# Editing a nanobody against a bacterial PqqD family protein

An exposed β-strand poses a double chemical problem: a binder must meet its backbone with well-aligned hydrogen bonds while accommodating the side chains around it. On this bacterial PqqD family protein, the site combined such a strand with nonpolar helix surface and scattered charges.

Target sequence: MEFKKNVQVRKEKFGTVIFETLKEKVFVTNETGAEIIERLKEKKTPDVIVNELASLYGASKEAIANDVNCFIENMIDQEVLAR

Starting nanobody: QVQLQESGGGLVQAGGSLRLSCAASERTVEKGDVGWFRQGPGKEREFAAAIFGRNDKTYYADSVKGRFTISRDNDKNTVYLQMNSLKPDDTAVYYCAADDKKRRKYNNVIVSLDYWGQGTQVTVSS

This is the structural model for those sequences.
């Protein structure tokens, strides 16, 4: 999975802001979203991302997997991610 | 259709204050996600502040944190951006953006802002 060319990602202390410039869409994430984005840029798989974030937050893999998969599905649907 | 209208821009001296308003033609900003963005001369549009509808949690860009305050008045279907201690670098067209309330379920991680206003000019002189 990779970000499409017309996507600008700006990291903030609170999370991330994503500008999609073709359809002029904007997305704002919390810190969890920023961590998902960072790992997607590193070409990590959803399963690896879930494992790493569950360990990072001390959270259940099930809760993290829901957040990760919903994030990825939404970003593909919005044409921010390709795969 | 949803229409967003910014107001409250103008010319102000450095150190001054302005309050911007983002009003919707429908109750779009009531309990919805709203953000303020700005575009200065020769710059790309950038994030300034946001308020999320679920819990009214607020977020600020580092460049405005401590000087700008975003707030909501659901009775007036309006979101405000209070801008204090203004600097020449704050000169920009300020845009509000809001989510489409017809969008899907609650998401813990990310919000989408689908509707934009036309912008209001803020000019801060030295």
């Amino acid at each position: 999975m990779e970000f499409k060319k017309n996507v600008q990602v700006r990291k903030e202390k609170f999370g991330t802001v994503i500008f999609e410039t073709l359809k002029e869409k904007v997305f704002v994430t919390n810190e969890t979203g920023a961590e998902i984005i960072e790992r997607l840029k590193e070409k990590k798989t959803p399963d690896v991302i879930v494992n790493e974030l569950a360990s990072l937050y001390g959270a259940s893999k099930e809760a993290i997997a829901n957040d990760v998969n919903c994030f990825i599905e939404n970003m593909i649907d919005q044409e921010v991610l390709a795969r | 259709q949803v229409q967003l209208q910014e107001s409250g821009g103008g010319l102000v001296q450095a150190g001054g204050s302005l309050r911007l308003s983002c009003a919707a033609s429908e109750r779009t900003v009531e309990k919805g996600d709203v953000g303020w963005f700005r575009q200065g001369p020769g710059k790309e549009r950038e994030f300034a502040a946001a308020i999320f509808g679920r819990n009214d949690k607020t977020y600020y860009a580092d460049s405005v944190k401590g000087r700008f305050t975003i707030s909501r008045d659901n009775d007036k279907n309006t979101v405000y951006l209070q801008m204090n201690s203004l600097k020449p670098d704050d000169t920009a067209v300020y845009y509000c953006a809001a989510d489409d309330k017809k969008r899907r379920k609650y998401n813990n991680v990310i919000v989408s802002l689908d509707y934009w206003g036309q912008g209001t000019q803020v000019t801060v002189s030295s």

Residues are numbered sequentially along each chain, without an antibody scheme. All structures and binding effects were computed, and would need experiments to confirm them.

In the starting model, the binder's CDR3 loop ran along target Val26 to Asn30 and reached the helix bearing Phe71, while framework and CDR2 residues covered target Phe14, Val17 and Phe19. Each variant was compared with the parent sequence, the best design up to that point, and its edits were discarded unless it did better. Edited residues always belong to the binder.

## Variant 1

Leu113→Asp replaced a CDR3 residue that packed against target Val26 and hydrogen-bonded to it through the backbone. The interface was predicted to become weaker. Asp113 formed a salt bridge with target Lys25, but the Val26 contacts disappeared and the binder shifted. An exposed ion pair probably could not repay the lost packing and strand pairing.

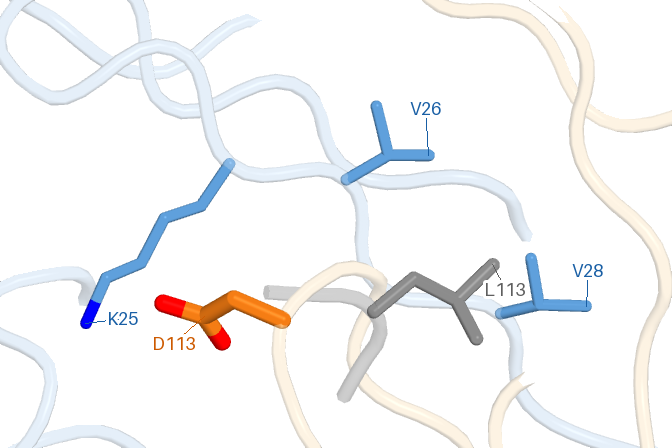
Leu113→Asp near target Lys25, Val26 and Val28, with the old side chain gray, the new one orange and target residues blue. Throughout, dashed lines are the polar contacts of just the one model drawn; the description keeps to bonds found in a majority of the models.

## Variant 2

Tyr59→Ser, Ile110→Leu, Ser112→Gly and Leu113→Ile came together. Tyr59 had touched target Phe14, Ile110 the target's Phe27, Thr29, Phe71 and Met75, Ser112 its Phe27, and Leu113 its Val26. The modelled hold was far looser, and the binder could not be placed reliably. Disturbing several contact sites at once may have been too much.

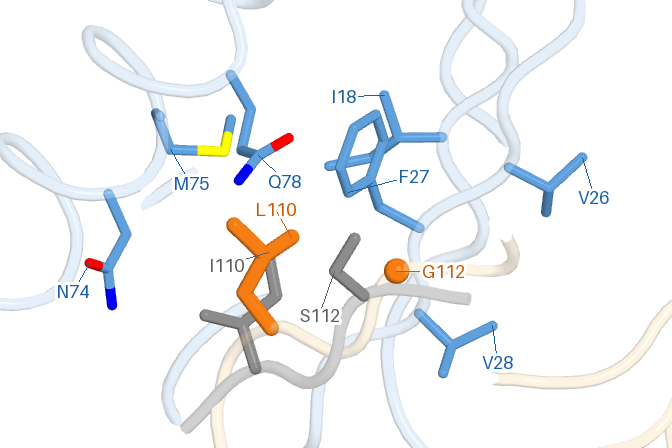
Ile110→Leu and Ser112→Gly among target residues including Val26, Phe27, Val28 and Met75.

## Variant 3

Tyr106→Ser shortened a CDR3 residue that had no consistent contact with the target. The edit was predicted to help, and this became the parent sequence. Ser106 made no lasting contact either, so contacts did not explain the gain; the loop may have settled more easily without the ring.

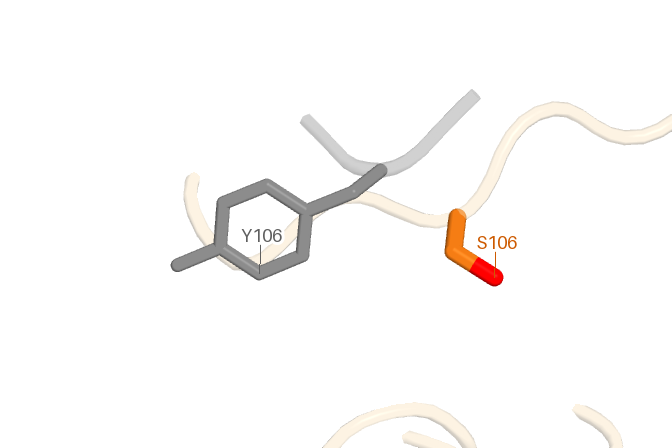
Tyr106→Ser, with no target residue near enough to draw.

## Variant 4

Asp114→Glu lengthened a side chain that only grazed target Lys25. The computed interface was neither stronger nor weaker. Glu114 packed against Lys25, but the pose shifted and binder Phe47 and Phe52 left target Val28, so gains and losses may have cancelled.

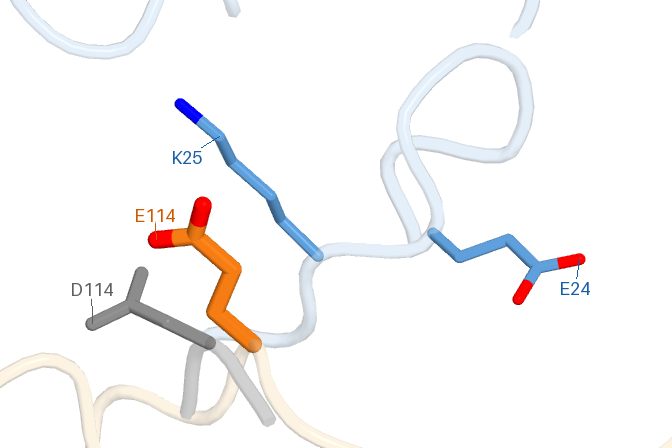
Asp114→Glu beside target Glu24 and Lys25.

## Variant 5

Tyr59→Phe removed the hydroxyl from a CDR2 ring resting on target Phe14. The predicted hold became looser. Phe59 kept that contact and added target Asn30, leaving no obvious cause. The hydroxyl may have suited this partly polar surrounding.

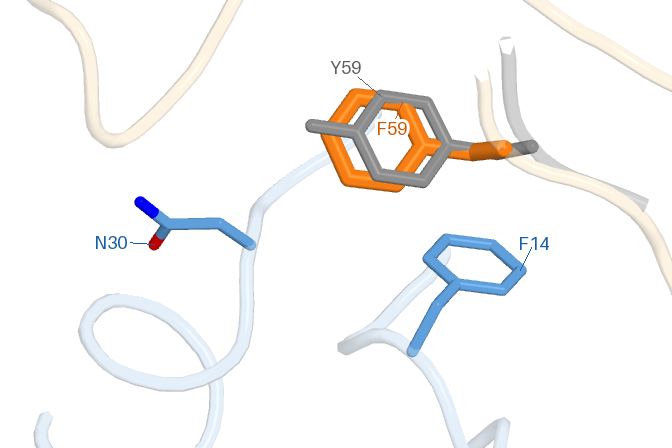
Tyr59→Phe near target Phe14 and Asn30.

## Variant 6

Leu113→Phe put a ring where the binder's backbone paired with target Val26. It seemed to do essentially nothing to predicted binding. Phe113 preserved the hydrogen bond and packed on Val26, suggesting that this position tolerated a larger nonpolar group without profiting from it.

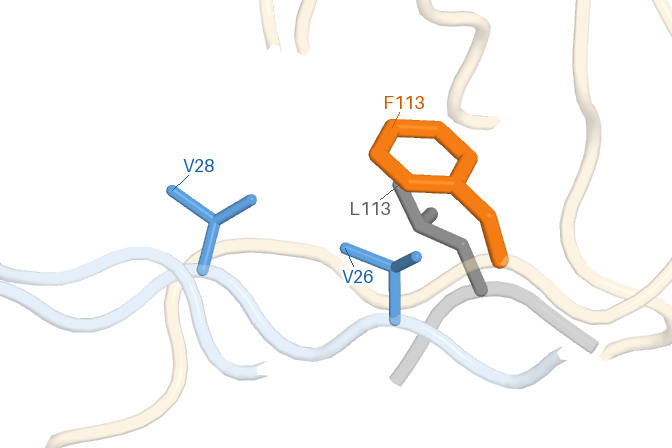
Leu113→Phe beside target Val26 and Val28.

## Variant 7

Val111→Trp and Leu113→Tyr enlarged the residues whose backbones paired with target Val28 and Val26, respectively. The predicted interface became far weaker. Both hydrogen bonds survived and both rings touched Val28, but the binder moved and its Phe47 and Phe52 lost that residue. The rings together probably crowded this face of the strand.

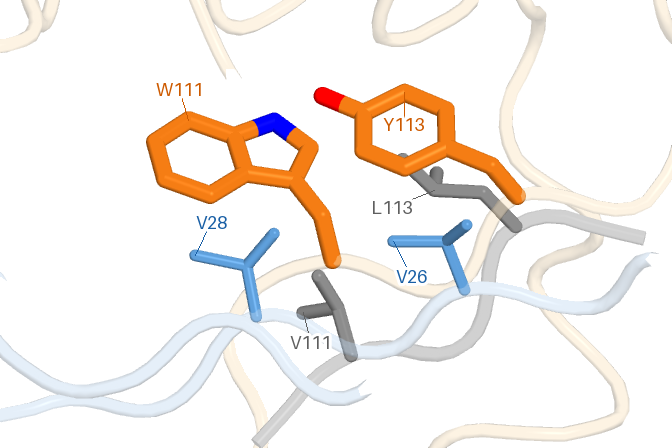
Val111→Trp and Leu113→Tyr over target Val26 and Val28.

## Variant 8

Val29→Ile, Phe52→Asn, Asn108→Gly and Ile110→Val were combined. Val29 had no regular target contact, Phe52 lay on target Val28, Asn108 made a backbone hydrogen bond to target Asn30, and Ile110 bridged the target's strand and helix. The hold was computed to be looser. Gly108 kept the bond, but Asn52 lost contact and Val110 no longer reached target Phe71 or Met75. Reduced packing may have contributed, though no edit was isolated.

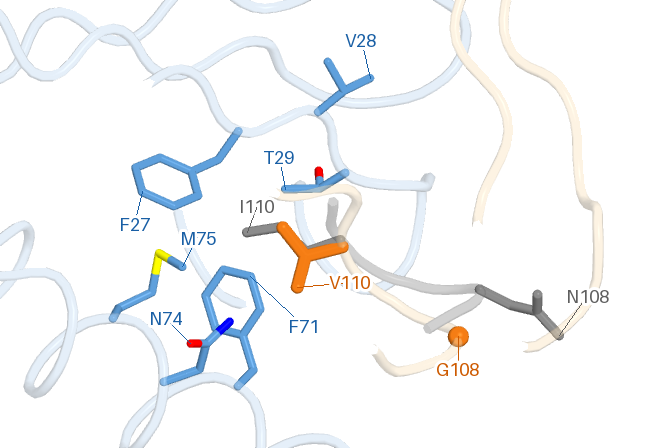
Asn108→Gly and Ile110→Val near target Phe27, Thr29, Phe71 and Met75.

## Variant 9

Val109→Ile, Val111→Ile, Ser112→Val and Leu113→Phe added bulk along CDR3. The old residues had met the target's Asn30 and Phe71, Val28, Phe27, and Val26, respectively. The combination was predicted to hurt greatly. Ile109 added target Thr32 and Asp67, and Val112 added Gln78, but binder Phe37 left target Phe19 and contacts with target Arg10 rearranged. The thicker loop may have unsettled the framework's fit.

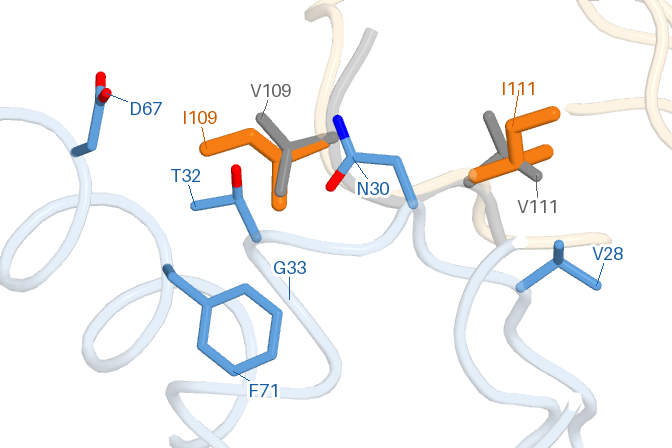
Val109→Ile and Val111→Ile near target Val28, Asn30, Asp67 and Phe71.

## Variant 10

Ile110→Leu and Ser112→Gly altered two residues touching target Phe27, the first also contacting Thr29, Phe71 and Met75. The modelled interface became weaker. Leu110 exchanged target Thr29 for Asn74, while Gly112 merely brushed the strand. Both replacements favor β-structure less than the originals, which may have mattered.

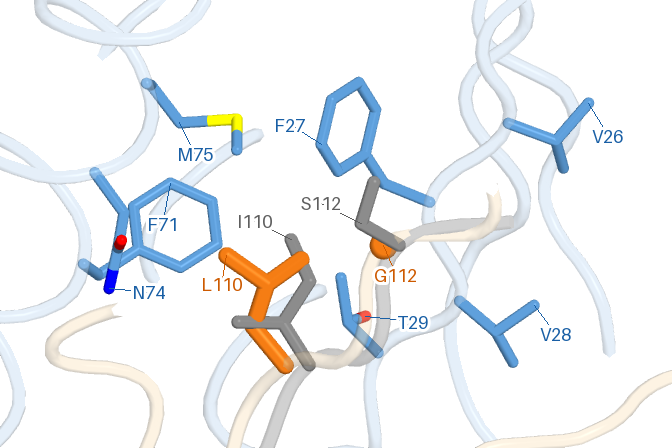
Ile110→Leu and Ser112→Gly near target Phe27, Thr29, Asn74 and Met75.

## Variant 11

Val111→Ile and Leu113→Tyr changed the backbone partners of target Val28 and Val26. The expected hold was looser. Each kept its hydrogen bond and packed against its partner, yet binder Phe47 lost target Val28. The added bulk may simply have displaced existing packing.

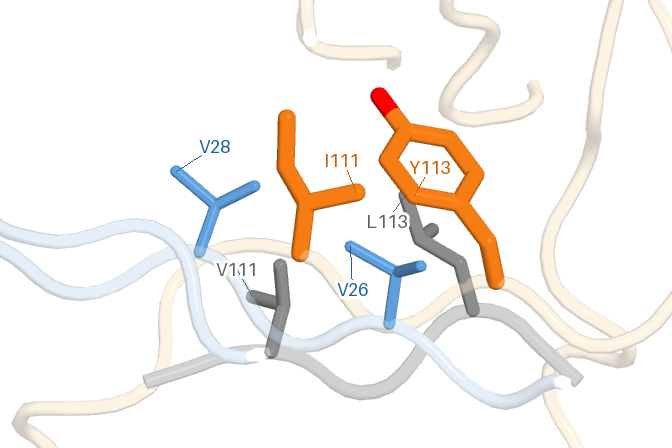
Val111→Ile and Leu113→Tyr against target Val26 and Val28.

## Variant 12

Ile110→Leu, now alone, moved the branch point of the side chain touching target Phe27, Thr29, Phe71 and Met75. It was predicted to hurt. Leu110 touched the same residues, although binder Phe47 lost target Val28. Branching at the β-carbon, which favors an extended backbone, may have been what leucine lacked.

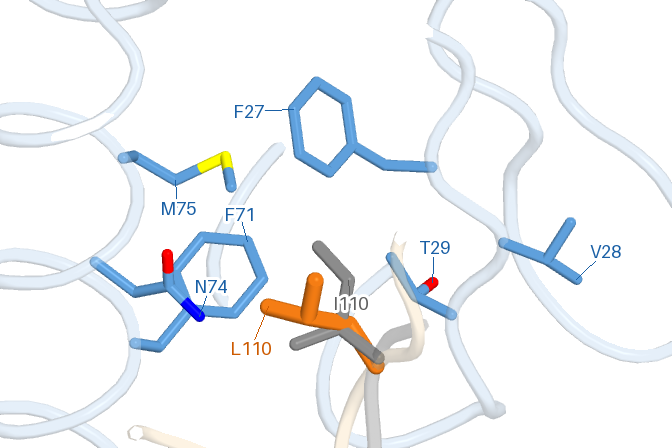
Ile110→Leu among target Phe27, Thr29, Phe71 and Met75.

## Variant 13

Val111→Tyr enlarged the residue whose backbone paired with target Val28. The interface was predicted to become far weaker, and no dependable pose emerged. There was probably too little room here for an aromatic ring, consistent with the earlier tryptophan variant.

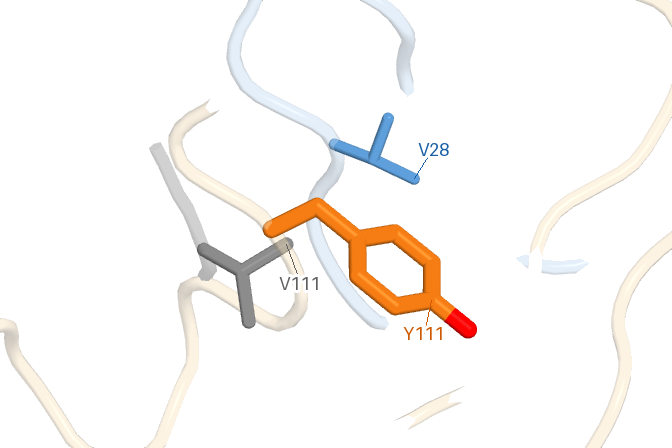
Val111→Tyr beside target Val28.

## Variant 14

Asn55→Asp, Asn108→Ser, Ile110→Val and Asp114→Ser were made together. Asn55 had no stable contact, Asn108 hydrogen-bonded to target Asn30, Ile110 spanned the target's strand and helix, and Asp114 skimmed target Lys25. The predicted hold was tighter, and all four edits entered the parent sequence.

Val110 packed on target Val28 and Thr29, both serines made only glancing contacts, and Asp55 stayed clear. Smaller side chains may have let CDR3 reseat, but Val110 had also appeared in a poorer variant, and no single edit could be credited.

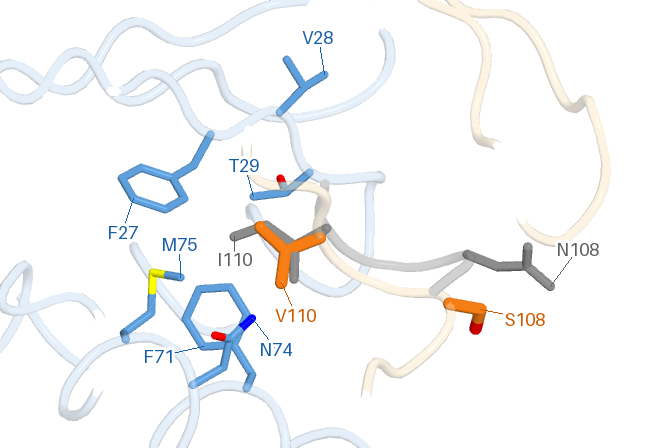
Asn108→Ser and Ile110→Val near target Phe27, Val28, Thr29 and Phe71.

## Variant 15

Val109→Lys and Ser114→Gln replaced a residue packed on target Phe71 and one at the fringe of target Glu24 and Lys25. The pair seemed to hurt computed binding. Lys109 gained a salt bridge with target Asp67, a backbone bond to Asn30 and further packing, while Gln114 remained peripheral. The cost of stripping water from a charge beside Phe71 may have outweighed these gains.

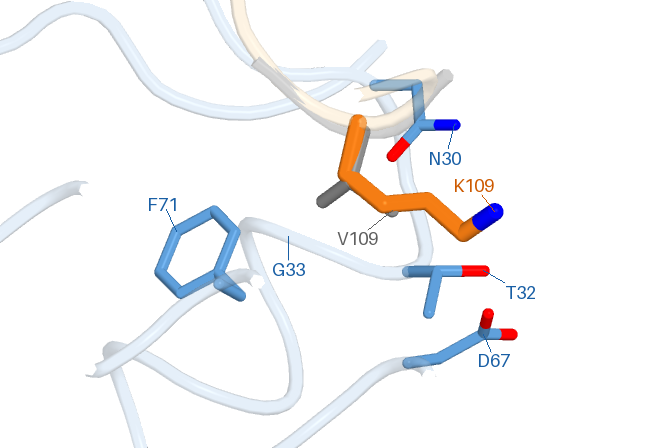
Val109→Lys near target Asn30, Thr32, Asp67 and Phe71.

## Variant 16

Val109→Ile added one carbon to the side chain lying on target Phe71. The predicted interface became stronger, making this the parent sequence. Ile109 packed against target Thr32, Asp67 and Phe71 and paired with the Asn30 backbone. It probably filled the space better while staying nonpolar and β-branched, a benefit that the accompanying edits could have masked in variant 9.

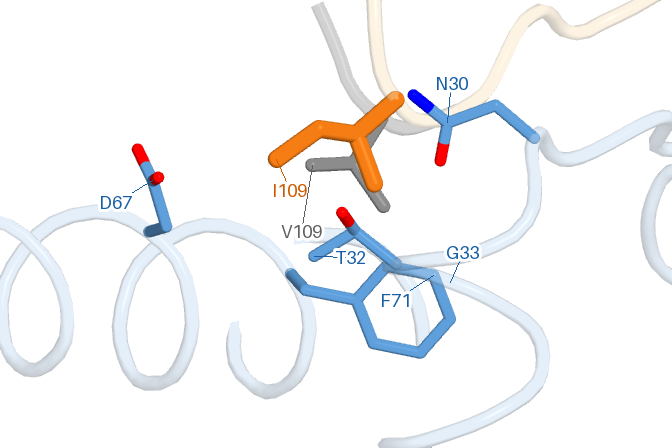
Val109→Ile among target Asn30, Thr32, Asp67 and Phe71.

## Variant 17

Phe52→Asn, Ser108→Gly, Ile109→Gly and Val111→Ile were combined. Phe52 had covered target Val28 and Thr29, Ser108 and Ile109 bonded to target Asn30, Ile109 also touched both helices, and Val111 paired with target Val28. The modelled hold became looser. Ile111 packed on Val28, but Asn52 and Gly108 lost contact and Gly109 kept almost none. Adjacent glycines plausibly both reduced packing and made the loop floppier.

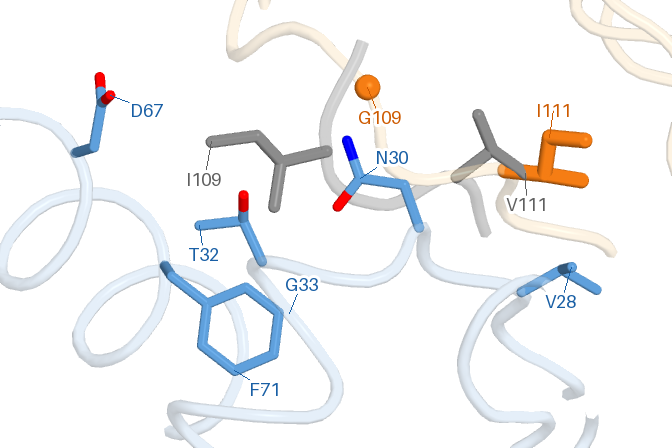
Ile109→Gly and Val111→Ile near target Val28, Asn30, Thr32 and Phe71.

## Variant 18

Phe52→His, Ile109→Val, Val111→Arg and Ser114→Tyr came together. The old residues had met the target's Val28 and Thr29, Asn30 and helices, Val28 backbone, and Lys25, respectively. The set was predicted to hurt badly. Tyr114 hydrogen-bonded to target Gln78, but His52 lost contact and Val109 lost target Thr32. Arg111 kept its backbone bond, though a long charged group probably fitted poorly beside target Val28.

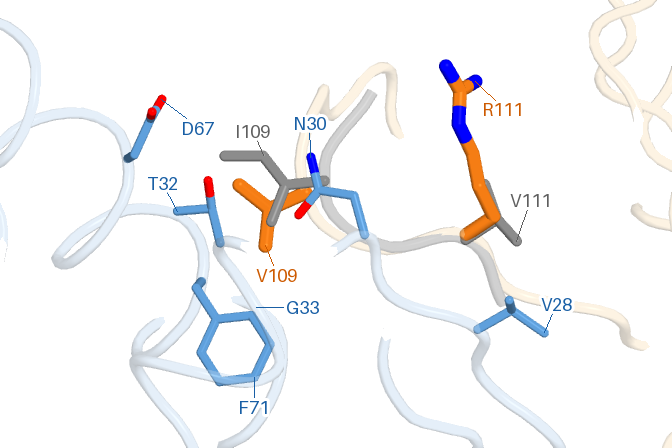
Ile109→Val and Val111→Arg near target Val28, Thr32, Asp67 and Phe71.

## Variant 19

Phe52→Asn and Arg103→Leu replaced a ring packed on target Val28 and Thr29 and a CDR3 residue with no persistent contact. The interface was predicted to become stronger, and both edits were kept. Asn52 made no regular contact, while Leu103 formed a backbone hydrogen bond to target Asn74 and binder Ser106 reached target Cys70. CDR3 may have settled closer to the helix. Asn52 had appeared in two poorer variants, which hinted at a role for Leu103, but neither edit was tested alone.

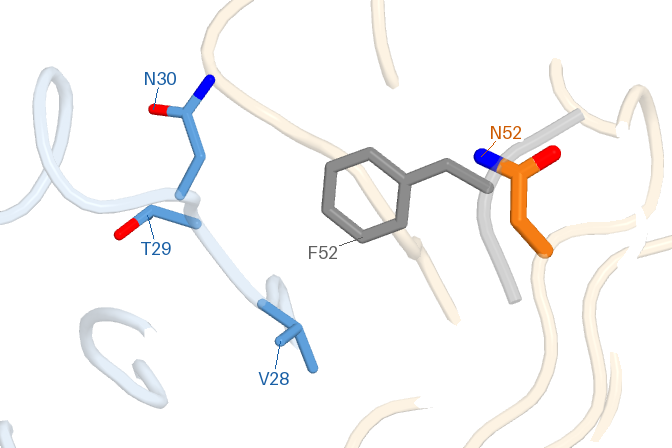
Phe52→Asn near target Val28, Thr29 and Asn30.

## The resulting design

Variant 19 was the best overall, with a confidently modelled interface and far better predicted binding than the start. It carried Phe52→Asn, Asn55→Asp, Arg103→Leu, Tyr106→Ser, Asn108→Ser, Val109→Ile, Ile110→Val and Asp114→Ser.

Final sequence: QVQLQESGGGLVQAGGSLRLSCAASERTVEKGDVGWFRQGPGKEREFAAAINGRDDKTYYADSVKGRFTISRDNDKNTVYLQMNSLKPDDTAVYYCAADDKKLRKSNSIVVSLSYWGQGTQVTVSS

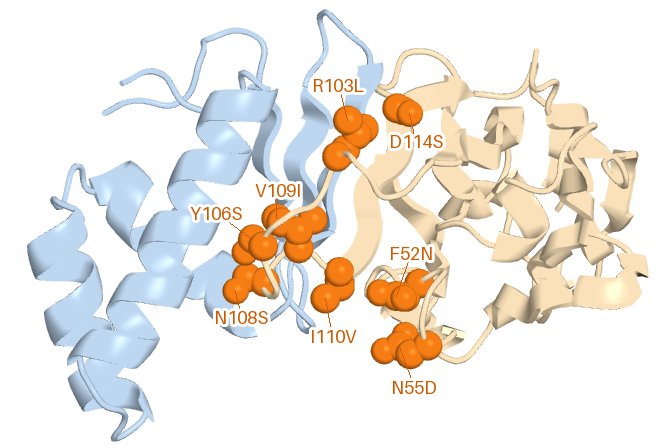
The whole final complex, with the target pale blue, the binder pale orange and side chains differing from the start as orange spheres.

## What this target wants

The predictions favored an extended CDR3 paired with the backbone of target Val26, Val28 and Asn30. They preferred compact, β-branched nonpolar side chains at its center: Ile109 against target Phe27, Phe71 and Met75 in the final model, with Val110 and Val111 along the strand. Position 113 suited leucine or phenylalanine over target Val26. Small serines served at 106, 108 and 112, and the loop from 103 to 106 hydrogen-bonded to target Asn74.

Outside CDR3, binder Phe37, Phe47, Tyr59 and Trp116 covered the target's nonpolar Phe14, Val17, Phe19 and Val26, with tyrosine preferred to phenylalanine at 59. Binder Glu44 formed a salt bridge with target Arg10.

The predictions disfavored large side chains at 111, leucine at 110, and enlarging several strand positions at once. Variants with glycine in the paired segment, or a charge at 109 or 113, also fared worse, even when that charge found a partner.